The target is a MIP18 family-like domain-containing protein from Cyanophyceae.

Target sequence: MNNSLKTKEDVIALVQTKMNEVYDPCGLARGLSIGMVDMGLICSIDVEPVDNTWKVFLRIRFTSAGCEYFPYFEREIRERLEVYQQIESISLEWDKNMDWTPENLSEVAKSKLEEHNEKLLSAALQRQQLR

Starting minibinder sequence: NDLEELIYDFAQYSYYGPYGYYMALKIVAEERGDKKAAKEYEEKAKKVHPSGYFPEKTKKKIVEIVRRQN

Every structure and outcome here is a computer prediction, and none comes from an experiment.

Does L6K weaken the predicted interaction, given that Leu6, in the binder's first helix, lies against the target's Ala124, Leu125 and Gln128?

Yes, it weakens it greatly. The variant cannot be placed on the target with confidence, probably because a charged lysine suits this largely nonpolar patch poorly.

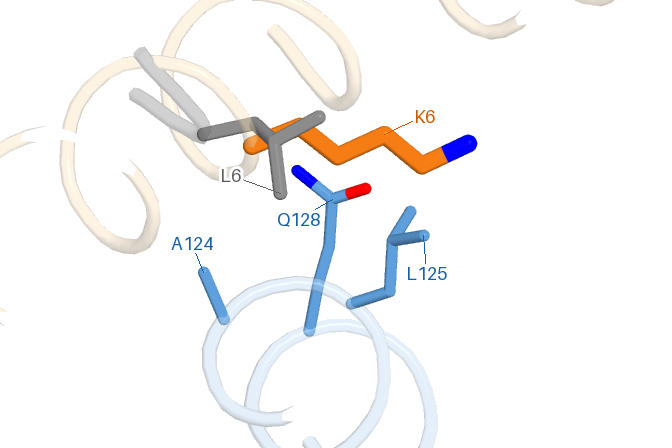
L6K overlaid on the earlier pose, with the old side chain gray, the new one orange, and target Ala124, Leu125 and Gln128 blue. In every panel, a dashed line is a polar contact in that particular model; the description keeps to bonds found in a majority of the models.

Is a variant with H49R and T58A likely to gain or lose affinity? Binder His49, in a loop, hydrogen-bonds to the target's Thr63 backbone and touches Trp100, while Thr58, in the binder's fourth helix, hydrogen-bonds to target Asn117.

It is predicted to lose a great deal, and no reliable binding arrangement emerges. Arginine may not fit histidine's place and alanine has no hydroxyl, so either change could be responsible.

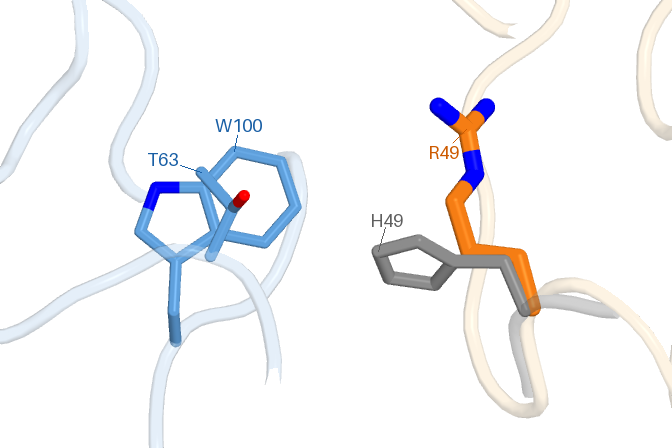
H49R overlaid on the earlier pose, beside target Thr63 and Trp100.

Is binding preserved, improved or reduced following F10M, which replaces a first-helix ring resting on target Asn117, Leu120 and Leu121?

Predicted binding is sharply reduced, and the binder's position becomes uncertain. Methionine is also hydrophobic, which suggests that this site needs phenylalanine's broad, rigid shape as well.

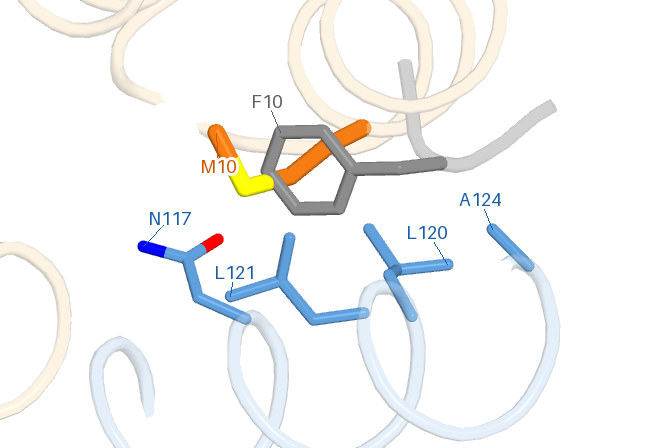
F10M with target Asn117, Leu120, Leu121 and Ala124.

Would Y13Q with K61R be a gain or a loss? Binder Tyr13 touches target Leu120 and makes a backbone hydrogen bond with His116, and binder Lys61 leans on target Leu121.

A predicted gain, making this the running best. Gln13 keeps both contacts, while Arg61 stays on Leu121 and adds a salt bridge to target Glu118. Arginine's longer reach may explain the gain, though this variant alone cannot separate the changes.

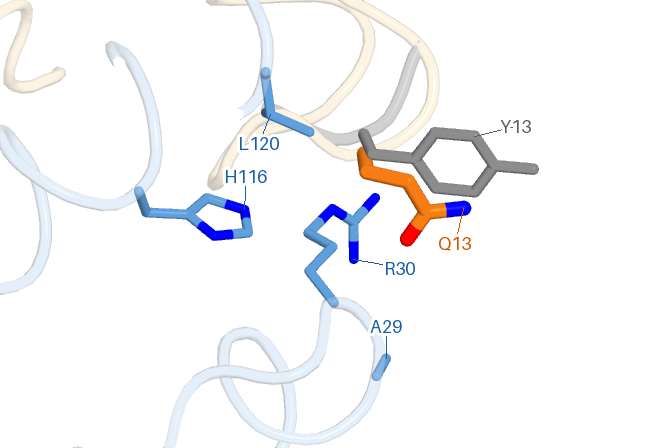
Y13Q with target Ala29, Arg30, His116 and Leu120.

Which direction does binding move with A37K, at a third-helix position that has no lasting contact with the target?

Nowhere; predicted binding stays about flat, and the change is dropped. Lys37 does not engage the target either. Elsewhere, binder Asp2 loses a salt bridge to target Arg131 and binder Tyr15 a backbone hydrogen bond to target Arg30, at no evident cost.

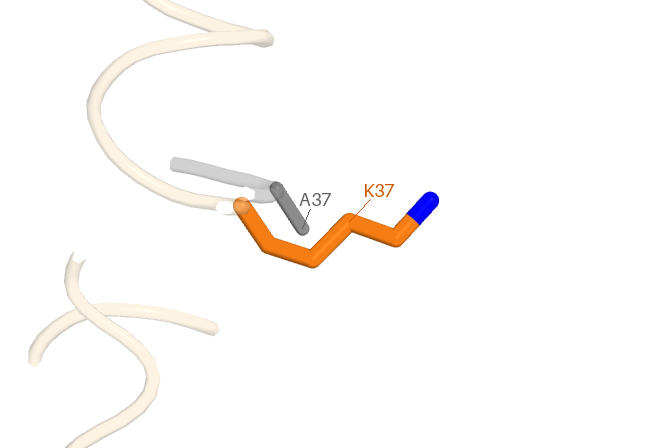
A37K, with no target residue near enough to show.

Would you expect G20D to loosen the binder's hold, when Gly20, in its second helix, makes no stable contact with the target?

No, the modelled hold tightens, and G20D joins the running best. Asp20 also stays off the target, though binder Arg61 now rests against target Glu118 and binder Tyr15 loses a backbone hydrogen bond to target Arg30. These contacts do not clearly explain the gain; replacing a flexible glycine may steady the helix.

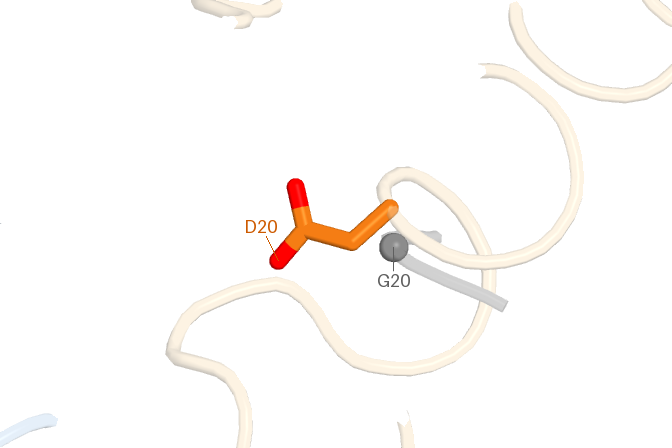
G20D, with no target residue close by.

Does Q13Y weaken the interaction by restoring tyrosine where binder Gln13 contacts target His116 and Leu120?

No, the computed interaction is essentially unaffected, so Gln13 stays. Tyrosine makes the same contacts, and binder Tyr15 settles against target Asp24. Since either residue serves at position 13, the earlier paired gain probably comes from K61R.

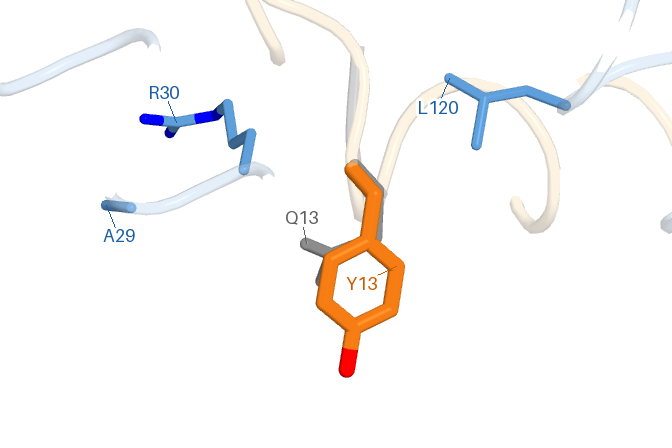
Q13Y with target Ala29, Arg30 and Leu120.

Is the D9E variant likely to gain or lose affinity? Asp9, in the binder's first helix, touches target Ala124 and forms a salt bridge with Arg127.

Likely neither; predicted affinity holds, and Asp9 is kept. Glu9 only grazes those residues, and binder Tyr15 loses contact with target Cys26. The salt bridge therefore seems dispensable, at least while the negative charge remains.

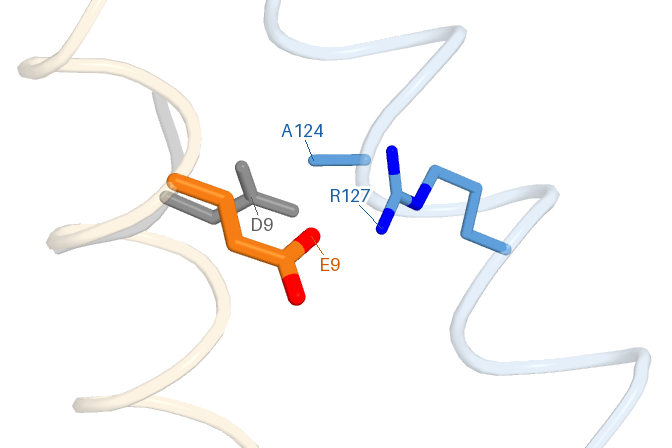
D9E with target Ala124 and Arg127.

Is binding preserved, improved or reduced following Y16F, where a binder loop tyrosine only brushes target Met39, Thr63 and Trp100?

Improved, in the prediction, and this becomes the running best. Phe16 sits against Trp100, and binder Tyr15 gains contact with target Asp24. Removing the hydroxyl plausibly lets the ring settle into mostly nonpolar surroundings.

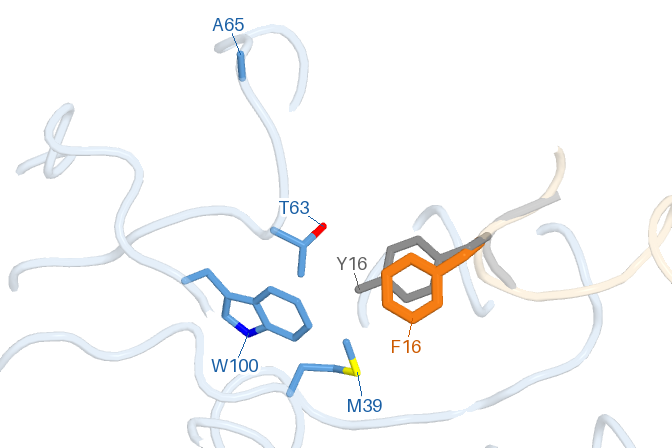
Y16F with target Met39, Thr63, Ala65 and Trp100.

Would G52E with P55N be a gain or a loss? Both are binder loop positions, with Gly52 skimming target Pro102 and Pro55 resting on target Glu114.

A large predicted loss. Glu52 and Asn55 make much the same contacts, so these do not explain it. Glycine and proline may shape the loop that presents binder Tyr53 to target Pro102, Leu105, Lys110 and Leu113, and either replacement could disturb it.

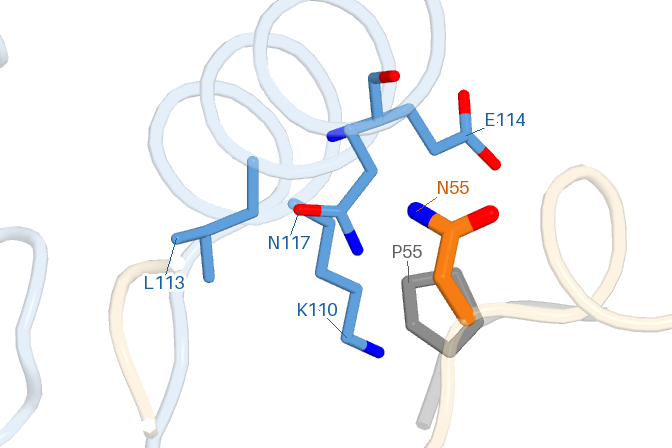
P55N with target Lys110, Leu113, Glu114 and Asn117.

Which direction does binding move with I62L, where the binder's fourth helix meets target Leu121?

It stays about level in the model, and Ile62 remains. Leu62 still meets Leu121, suggesting that either hydrophobic shape fits. A new hydrogen bond from binder Tyr15 to target Thr63 and a contact between binder Ser51 and target Thr101 bring no clear benefit.

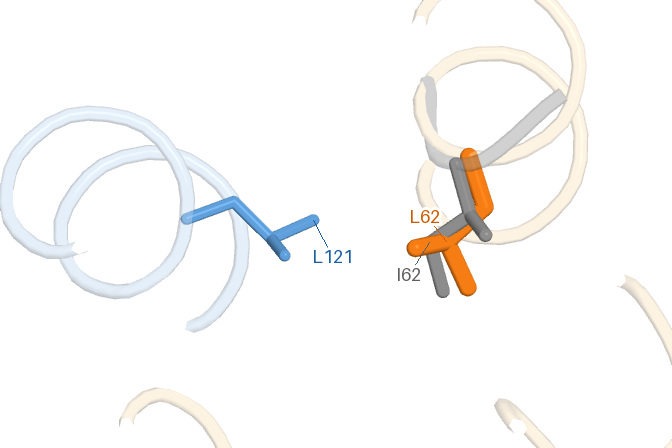
I62L with target Leu121.

Would you expect Q69E to loosen the hold, given that Gln69, near the binder's end, hydrogen-bonds to target Gln128?

No, the predicted hold is practically unchanged, and the running best stands. Glu69 has no persistent target contact. A hydrogen bond at the interface's edge may be worth little because water can replace it.

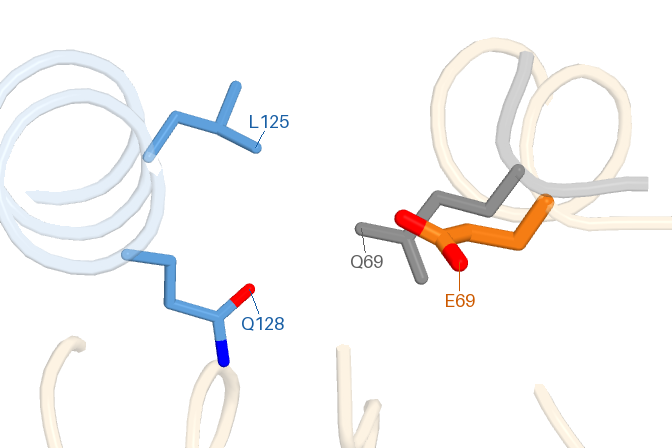
Q69E with target Leu125 and Gln128.

Does L3S weaken the interaction, when Leu3, in the binder's first helix, has no regular partner on the target?

No, the modelled interaction is much the same, and the change is not carried forward. Ser3 finds no partner either, so the interface appears not to need a large hydrophobic residue here.

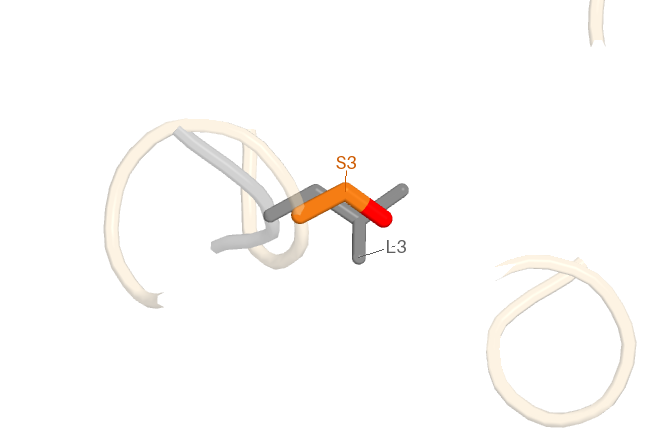
L3S, with no target residue within drawing range.

Is a variant with L3Q and F10E likely to gain or lose affinity? Binder Leu3 is outside the interface, while Phe10 covers target Asn117, Leu120 and Leu121.

It is expected to lose heavily, and no dependable complex is predicted. Given the earlier results with L3S and F10M, the likelier cause is F10E, which removes the ring and puts a charge against two leucines.

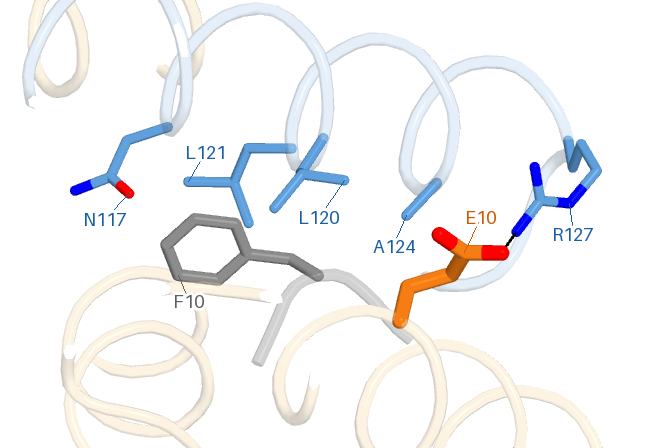
F10E with target Asn117, Leu120, Leu121, Ala124 and Arg127.

Is binding preserved, improved or reduced following K57Y and T58L? In the binder's fourth helix, Lys57 lies against target Glu114, and Thr58 touches and hydrogen-bonds to target Asn117.

Preserved, as computed, and neither change is kept. Tyr57 touches Glu114 and hydrogen-bonds to its backbone and to Asn117. Leu58 scarcely reaches target Asn117 and Leu121, and binder Pro55 and Arg61 no longer rest on target Glu114 and Glu118, respectively. The tyrosine's new bonds may offset these losses.

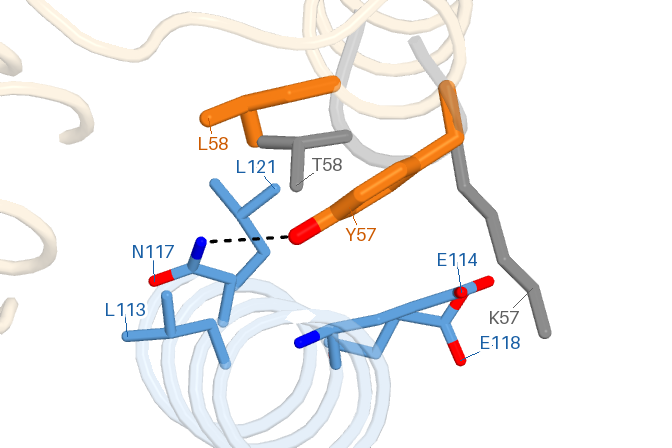
K57Y and T58L with target Leu113, Glu114, Asn117, Glu118 and Leu121.

Would S14D be a gain or a loss, at a binder loop serine that makes a backbone hydrogen bond with target Arg30?

A steep predicted loss, leaving no trustworthy placement for the binder. An acid near arginine might look attractive, but the larger, charged side chain may crowd this spot or distort the loop carrying binder Tyr15 and Phe16.

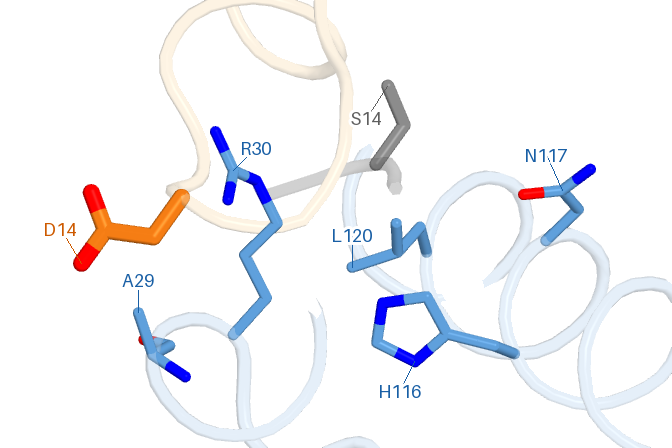
S14D overlaid on the earlier pose, beside target Ala29, Arg30, His116, Asn117 and Leu120.

Which direction does binding move with F10V and F16T? Binder Phe10 lies on target Asn117, Leu120 and Leu121, and binder Phe16 on target Trp100.

Far downward, in the prediction. Val10 keeps the leucines but loses Asn117, and Thr16 has no sustained contact. Binder Asp9 and Ile62 also come away from target Ala124 and Leu121, respectively. The smaller side chains probably leave the interface underfilled, though their shares of the loss cannot be separated.

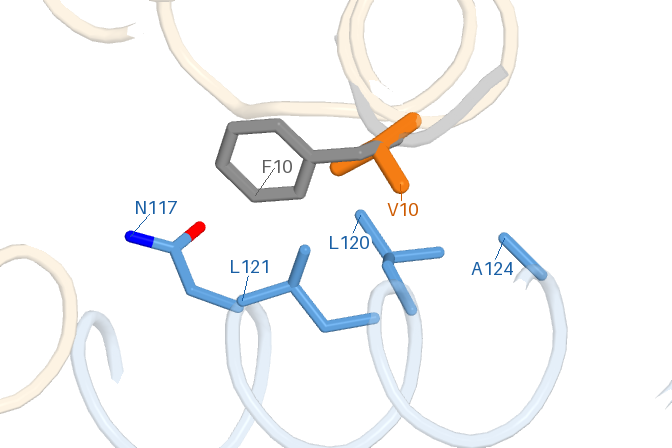
F10V with target Asn117, Leu120, Leu121 and Ala124.

Which design comes out best overall?

It is the one carrying Y13Q, Y16F, G20D and K61R, which has a confidently modelled interface and is predicted to bind far better than the start.

Final sequence: NDLEELIYDFAQQSYFGPYDYYMALKIVAEERGDKKAAKEYEEKAKKVHPSGYFPEKTKKRIVEIVRRQN

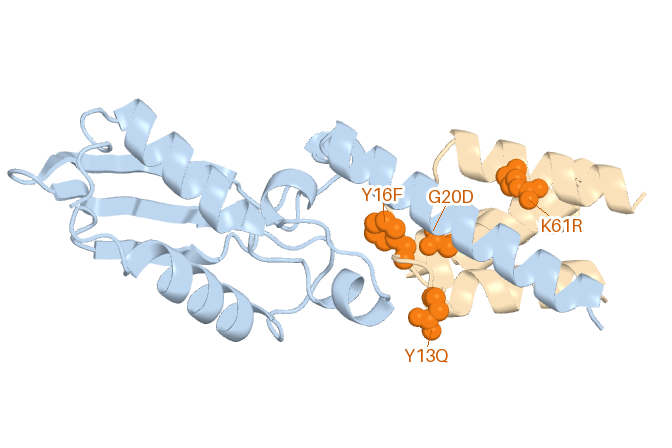
The final complex, with the target pale blue, the binder pale orange, and side chains that differ from the start as orange spheres.

What does this target want from a binder?

The predictions favor nonpolar cover for the target helix bearing Leu120, Leu121, Ala124 and Leu125, supplied by binder Leu6, Phe10, Ile65 and either isoleucine or leucine at 62. Arginine at binder position 61 appears to help by pairing with target Glu118. In the binder's loops, they favor a small serine at 14 and phenylalanine at 16 against target Trp100. Binder Tyr15 and Tyr53 make broad contacts but are never varied. Away from the interface, aspartate is favored over glycine at 20.

The predictions disfavor lysine at binder position 6, loss of the ring at 10 and aspartate at 14. They also argue against replacing His49 with Thr58, or Gly52 with Pro55, in the combinations tried, where each pair changes together. Binder positions 3, 9, 13, 37 and 69 look more forgiving.